A nanobody against a putative DNA-binding protein from Desulfurococcus amylolyticus

The starting design was a 115-residue nanobody that laid its CDR2 across the strands and a neighbouring loop of its target, a putative DNA-binding protein from Desulfurococcus amylolyticus. Every structure and outcome here was a computational prediction, and none came from an assay.

The target sequence was: MNGFKGHGCRKGWRGGRPPVPRRVEFFYGNIVFIPSTLYFQHSVFNGIVLFHDELEAFRLAYLEGLNVREASARMNVSEATYWRILDSARRKIAEALAYTKPIIILPREPPRETPPDIEGDEKKS

The starting nanobody was: QVQLQESGGGLVQAGGSLRLSCAVSGISVSSLINYWYRQAPGKQRELVAIIFLRGVLWYADSAKGRFTISRDNTKNTVYLQMDNLKPEDTAVYYCNAYRRKRYYWGQGTQVTVSS

Predicted complex (target, then binder):
Amino acid sequence: MNGFKGHGCRKGWRGGRPPVPRRVEFFYGNIVFIPSTLYFQHSVFNGIVLFHDELEAFRLAYLEGLNVREASARMNVSEATYWRILDSARRKIAEALAYTKPIIILPREPPRETPPDIEGDEKKS
Amino acid sequence: QVQLQESGGGLVQAGGSLRLSCAVSGISVSSLINYWYRQAPGKQRELVAIIFLRGVLWYADSAKGRFTISRDNTKNTVYLQMDNLKPEDTAVYYCNAYRRKRYYWGQGTQVTVSS
Repeated sequence: MNGFKGHGCRKGWRGGRPPVPRRVEFFYGNIVFIPSTLYFQHSVFNGIVLFHDELEAFRLAYLEGLNVREASARMNVSEATYWRILDSARRKIAEALAYTKPIIILPREPPRETPPDIEGDEKKS
Repeated sequence: QVQLQESGGGLVQAGGSLRLSCAVSGISVSSLINYWYRQAPGKQRELVAIIFLRGVLWYADSAKGRFTISRDNTKNTVYLQMDNLKPEDTAVYYCNAYRRKRYYWGQGTQVTVSS
């Protein structure tokens, strides 16, 4: 929402900094980890969603061993924001493991459009 | 060709119920991960509920205890039962499916909840 009807005449941006997207460098799929004790039951299970950005924060902290300054820079977020993402990831993982819940891995915002066609046609020349 | 078609939206008073349907053609619904999203005017699309293979479910906090996602493999249809509806639930609801790195979207169905 931005009624810029004049063209740039004056103006700096004044309402604060525009949002920037969180960077997620790793490709994560849409997958689910199902505890084996639940897999063979004929029941419905409530899972815990761990978004790709949360999993990225977790990976940077514990597999790459980055500190908050380094990891937040890698994700293009503030240190405070990185800490909140990591804290959320840790709480979700703890809940899933302690209470035997499936962990669902998803992007926070999936594509709005179907990706370009990959029907395997195609002999392109 | 995979197609998804939503139905069941409409106008309902607060406290009422609606059942949304998403009819799937071109592929078995049992091979899909199915999602319900919604988008209120002026807001970004938000995830409401998921049904995964093998019966794993997820609900957004705003939907827990009021909404139920389910699947009927015989009718190749995904449902979203919405109970105790609130004006804040007013939105276009979209059925979405994911399989093998591809997303499939329906056209959306309007839900309007009056107070």

Numbering ran sequentially along each chain, without an antibody scheme. In CDR2, I50, F52, V56 and W58 covered a hydrophobic surface that included target V32, I34, V49, I104 and L106, while the backbone paired with target F45 and G47. Y35 in CDR1 and Y103 in CDR3 hydrogen-bonded to target N30, and framework residues met the target's proline-rich tail. Each mutant was made from the best design so far, called the template, and compared with it.

Relative to the starting template, I33Q/R100S made the nanobody a better predicted binder. Isoleucine had only grazed target N30, whereas the glutamine amide hydrogen-bonded to its backbone. Binder position 100 made no lasting contact either way. The new bond was a plausible cause, though the substitutions were not separated, and both were carried forward.

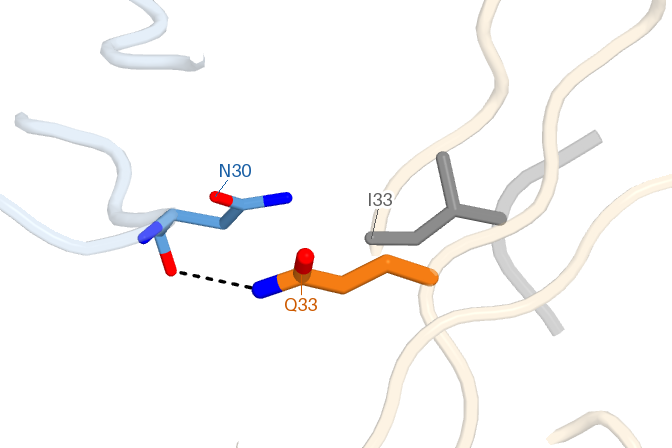
I33Q is shown beside target N30, with the old side chain gray, the new one orange and the target blue. These views use one predicted model apiece and draw its polar contacts as dashes; only those that persist from model to model count as bonds in the text.

Against the target, the R54K/V56I mutant was predicted to perform on par with the template, which stayed unchanged. Lysine gave up arginine's contacts with target I34 and Y39, and isoleucine kept only part of valine's hydrophobic patch. New CDR3 contacts may have compensated.

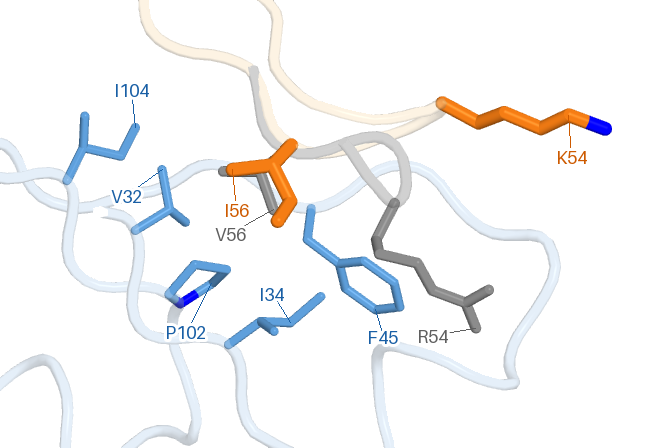
V56I and R54K are overlaid on the new pose beside target V32, I34, F45, P102 and I104.

Following G55H/Y103H, the nanobody was predicted to bind more strongly, and this became the template. Where glycine had offered only backbone, histidine lay against target I34, Y39 and F45 and bonded to the backbone of target Y39 and Q41. The pose shifted, and binder V56 took over the pairing with target F45. Binder H103 lost tyrosine's bond to target N30, so the contacts suggested, without proving, that the gain arose in CDR2.

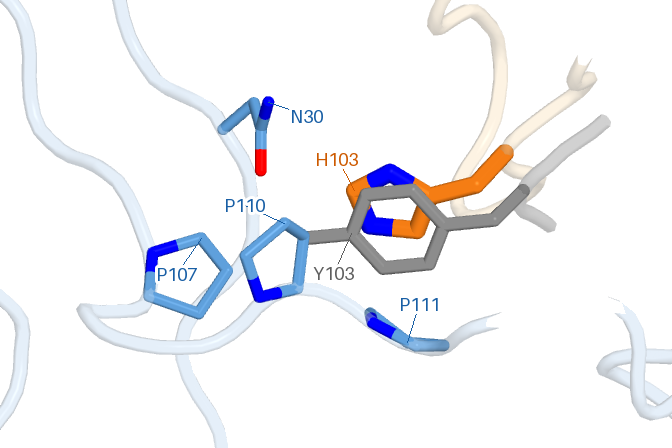
Y103H is shown with target N30, P107, P110 and P111.

V56W/H103T made the design a poorer predicted binder than the template. Tryptophan reached target I34, L38 and P102 but surrendered valine's contact with target V44 and its backbone pairing, while neighbouring H55 let go of target Y39. Threonine lost histidine's contact with target P111. Either the bulk in CDR2 or the missing ring in CDR3 could have been responsible.

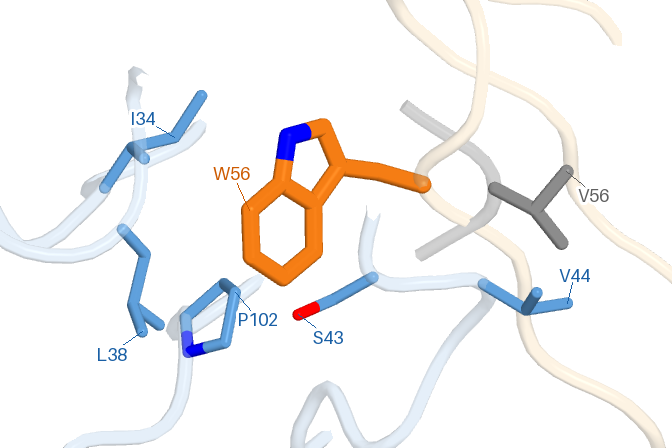
V56W is shown among target I34, L38, S43, V44 and P102.

The Y35W/Y98R mutant was predicted to perform far worse than the template. Tryptophan still touched target L106 but, lacking tyrosine's hydroxyl, no longer bonded to target N30. Arginine did bond to that asparagine, though it lost target G29. The pose moved, suggesting that this polar site needed a particular geometry.

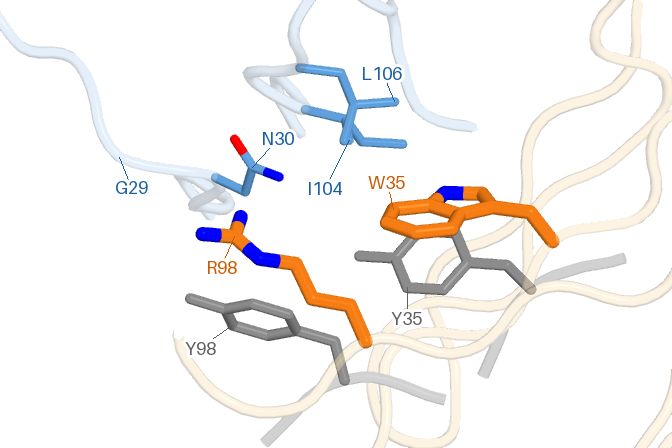
Y35W and Y98R are shown with target G29, N30, I104 and L106.

After R54L/V56I, modelled binding was weaker. In this template, binder R54 hydrogen-bonded to target H42 and the backbone of target Y39, which a leucine side chain could not do. Isoleucine settled on target I34, P102 and I104 in a shifted pose, and the pairing with target F45 slipped back to binder H55.

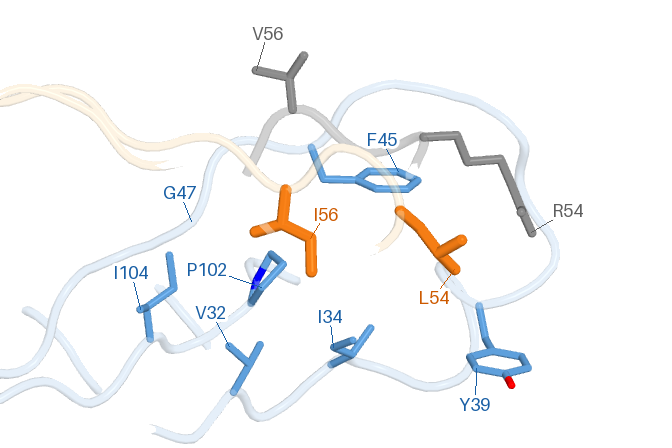
V56I and R54L are shown near target V32, I34, Y39, F45, P102 and I104.

Relative to the template, Y35K/L53I made a far poorer predicted binder. Lysine kept touching target L106 but lost the bond to target N30, and isoleucine lost leucine's contact with target Y39. The pose changed, and placing a charge beside a hydrophobic strand probably added to the cost.

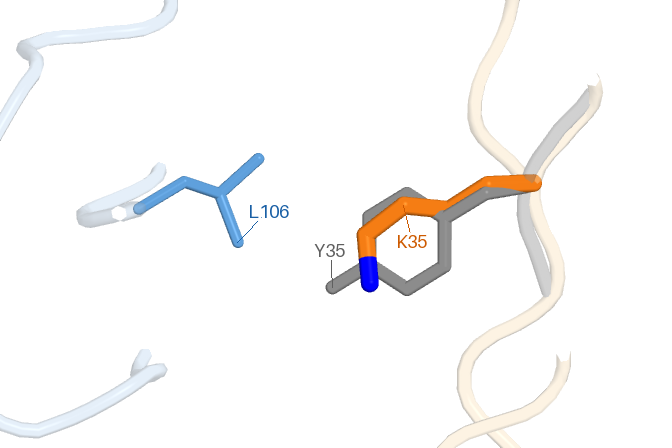
Y35K is overlaid on the new pose beside target L106.

The R54M/V56S mutant performed far worse than the template in the predictions. Methionine rested on target Y39 without replacing arginine's hydrogen bonds. Serine touched target F45 but lost both the backbone pairing and target V44. A small polar residue was probably a poor replacement for valine, which favors extended backbones and nonpolar neighbours.

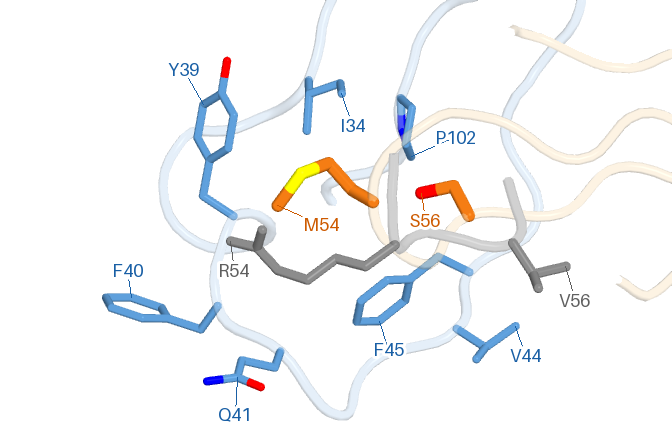
V56S and R54M are shown near target I34, Y39, V44 and F45.

Following Y35D/R54K, the nanobody was expected to bind more weakly. Aspartate scarcely reached target L106 and made no bond to target N30, from which binder Q33 also detached. Lysine preserved arginine's charge but only brushed target Y39 through H42, hinting that charge alone was not enough there.

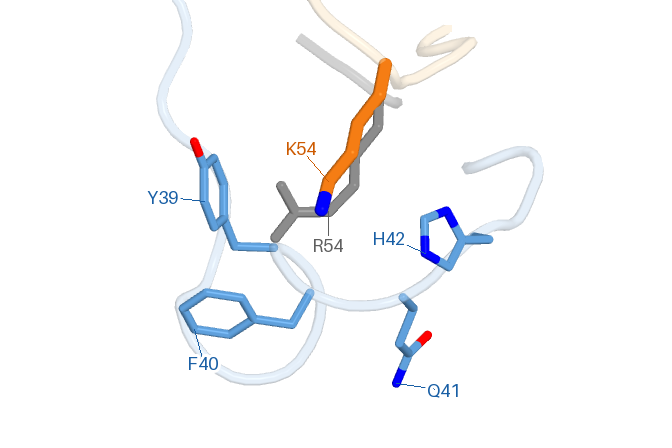
R54K is shown beside target Y39, F40, Q41 and H42.

L53Y/L57A gave a poorer predicted binder than the template. Tyrosine met target V32 instead of target Y39 as the pose shifted. Alanine still paired with the target backbone but lost leucine's reach to target V32, P102 and I104, which probably left that hydrophobic patch underfilled.

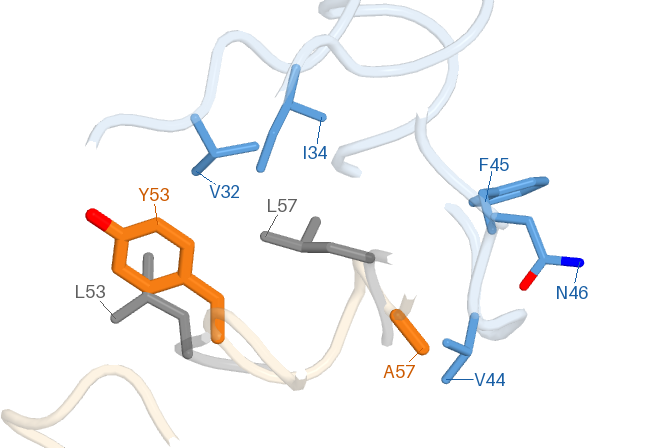
L57A and L53Y are overlaid on the new pose near target V32, I34, V44, F45 and N46.

The Y59F/H103W mutant was predicted to outperform the template, and replaced it. Phenylalanine touched target V44 just as tyrosine had. Histidine had rested only on target P111, whereas the larger indole also spread over target F27, G29, N30 and P107, and the residue hydrogen-bonded to target N30 and T114. A broad ring with a hydrogen-bond donor seemed well suited to this mix of prolines and polar groups.

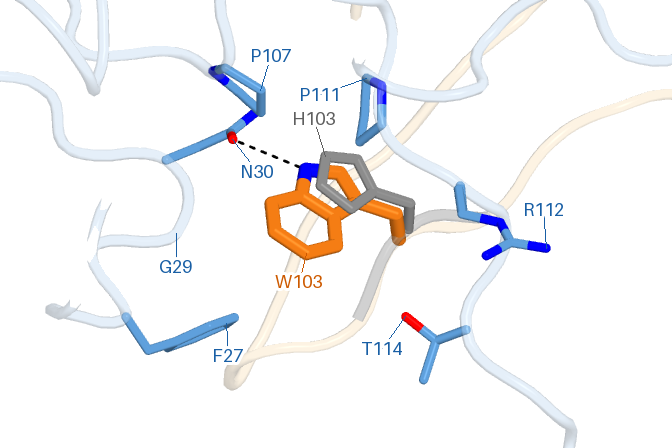
H103W is overlaid on the new pose among target F27, G29, N30, P107, P111 and T114.

With S31T/W103Y, the nanobody was predicted to bind about as strongly as before, so the template stood. Binder position 31 had no steady contact in either form. Tyrosine covered much of tryptophan's site and kept the bond to target N30, suggesting that either ring could serve.

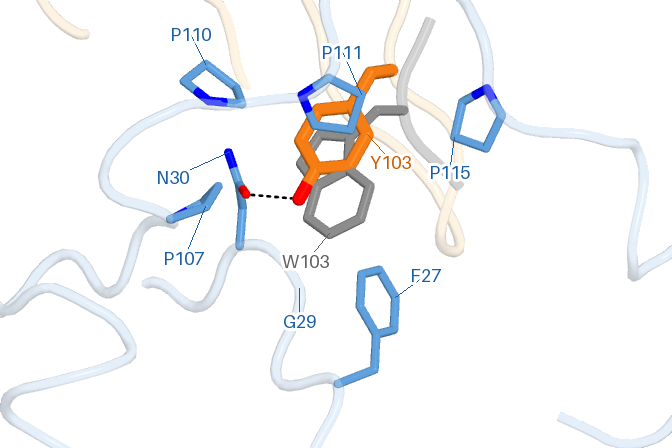
W103Y is shown among target F27, N30, P107, P110, P111 and P115.

Relative to the template, L57N/Y98W made a much poorer predicted binder. Asparagine retained backbone pairing but abandoned target V32, I34, P102 and I104, a surface ill suited to an amide. Tryptophan kept target N30 but lost target G29, and in the altered pose binder Y35 lost its hydrogen bond. Both regions were disturbed, so neither substitution could be blamed alone.

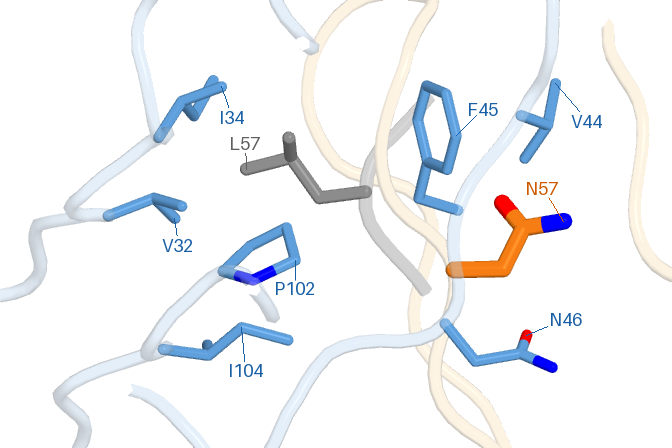
L57N is shown near target V32, I34, V44, F45, P102 and I104.

The H55M/L57Y mutant was computed to perform far worse than the template. Methionine stayed against target Y39 but lost histidine's bond to it and its packing against target I34 and F45. Tyrosine lay along target V44 to N46 in a shifted pose, perhaps because it could not fit the patch leucine had filled.

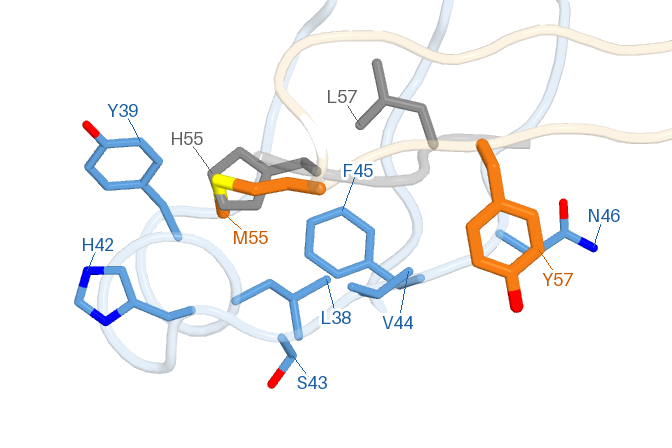
L57Y and H55M are shown near target Y39, V44, F45 and N46.

Following S31T/F59Y, predicted binding was about as strong as before, and the template was kept. Threonine again made no stable contact, and either ring touched target V44. Since restoring the hydroxyl mattered so little, the earlier gain from Y59F/H103W probably came from the tryptophan.

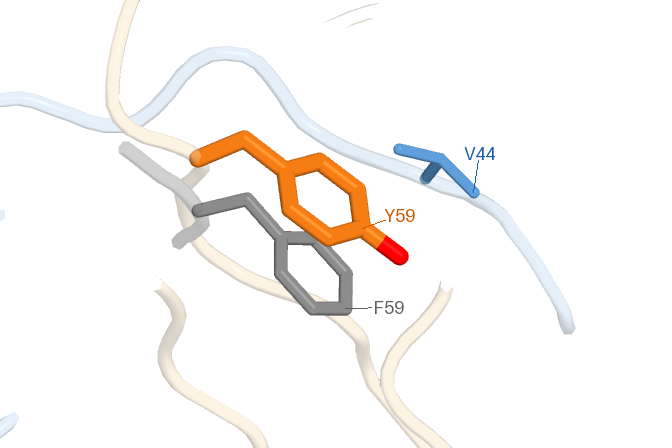
F59Y is shown beside target V44.

Q33I/W58L made the nanobody a far poorer predicted binder than the template. Isoleucine kept target V32 but lost glutamine's bond to the backbone of target N30. Leucine touched target I104 instead of covering target V49. Losing a polar anchor and a broad hydrophobic contact together may have accounted for the large drop.

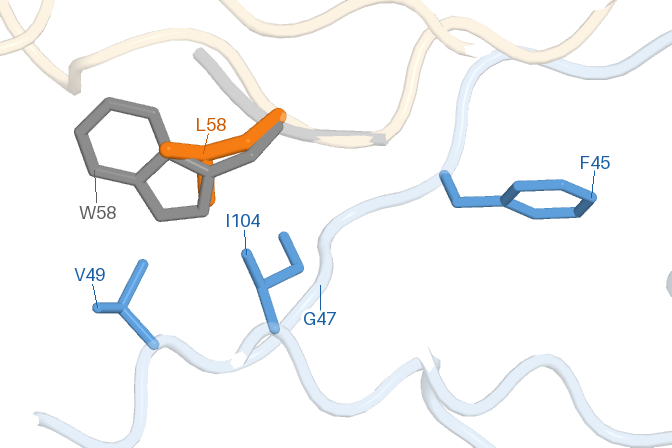
W58L is shown with target F45, G47, V49 and I104.

Against the target, the Y35R/R99K mutant was predicted to fare far worse than the template. Arginine only skimmed target N30 and L106, both of which tyrosine had held, and the pose moved. Binder position 99 made no steady contact before or after, leaving the lost tyrosine as the likelier cause.

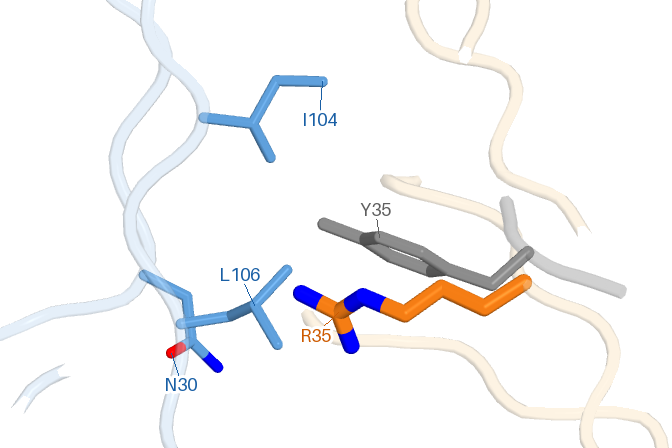
Y35R is shown with target N30, I104 and L106.

The best design overall carried I33Q/G55H/Y59F/R100S/Y103W and was predicted to bind far better than the start, with a confidently modelled interface. Its sequence was: QVQLQESGGGLVQAGGSLRLSCAVSGISVSSLQNYWYRQAPGKQRELVAIIFLRHVLWFADSAKGRFTISRDNTKNTVYLQMDNLKPEDTAVYYCNAYRSKRWYWGQGTQVTVSS

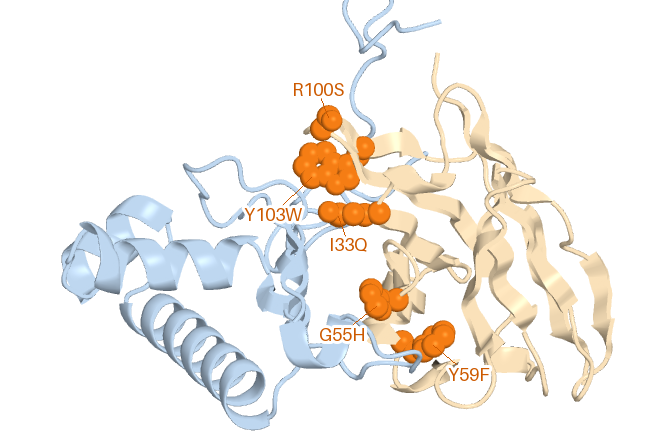
The whole complex is shown with the target pale blue, the binder pale orange and the side chains that differ from the start as orange spheres.

The predictions favored a binder whose CDR2 paired its backbone with target F45 and G47 while covering the nearby hydrophobic surface. That meant histidine at binder position 55, a compact valine at 56, leucine at 57 and tryptophan at 58, with phenylalanine or tyrosine at 59. Around target N30, they favored hydrogen bonds from binder Q33 and Y35, packing from Y98, and tryptophan or tyrosine at 103 to reach the target's prolines as well.

They disfavored every mutant that replaced binder Y35, whether with a charge or a larger ring, and every one that made binder L57 smaller, polar or aromatic. Once H55 was present, mutants altering binder R54 or V56 also fell behind. Because substitutions came in pairs, these preferences remained inferences, best supported where different mutants lost the same contact.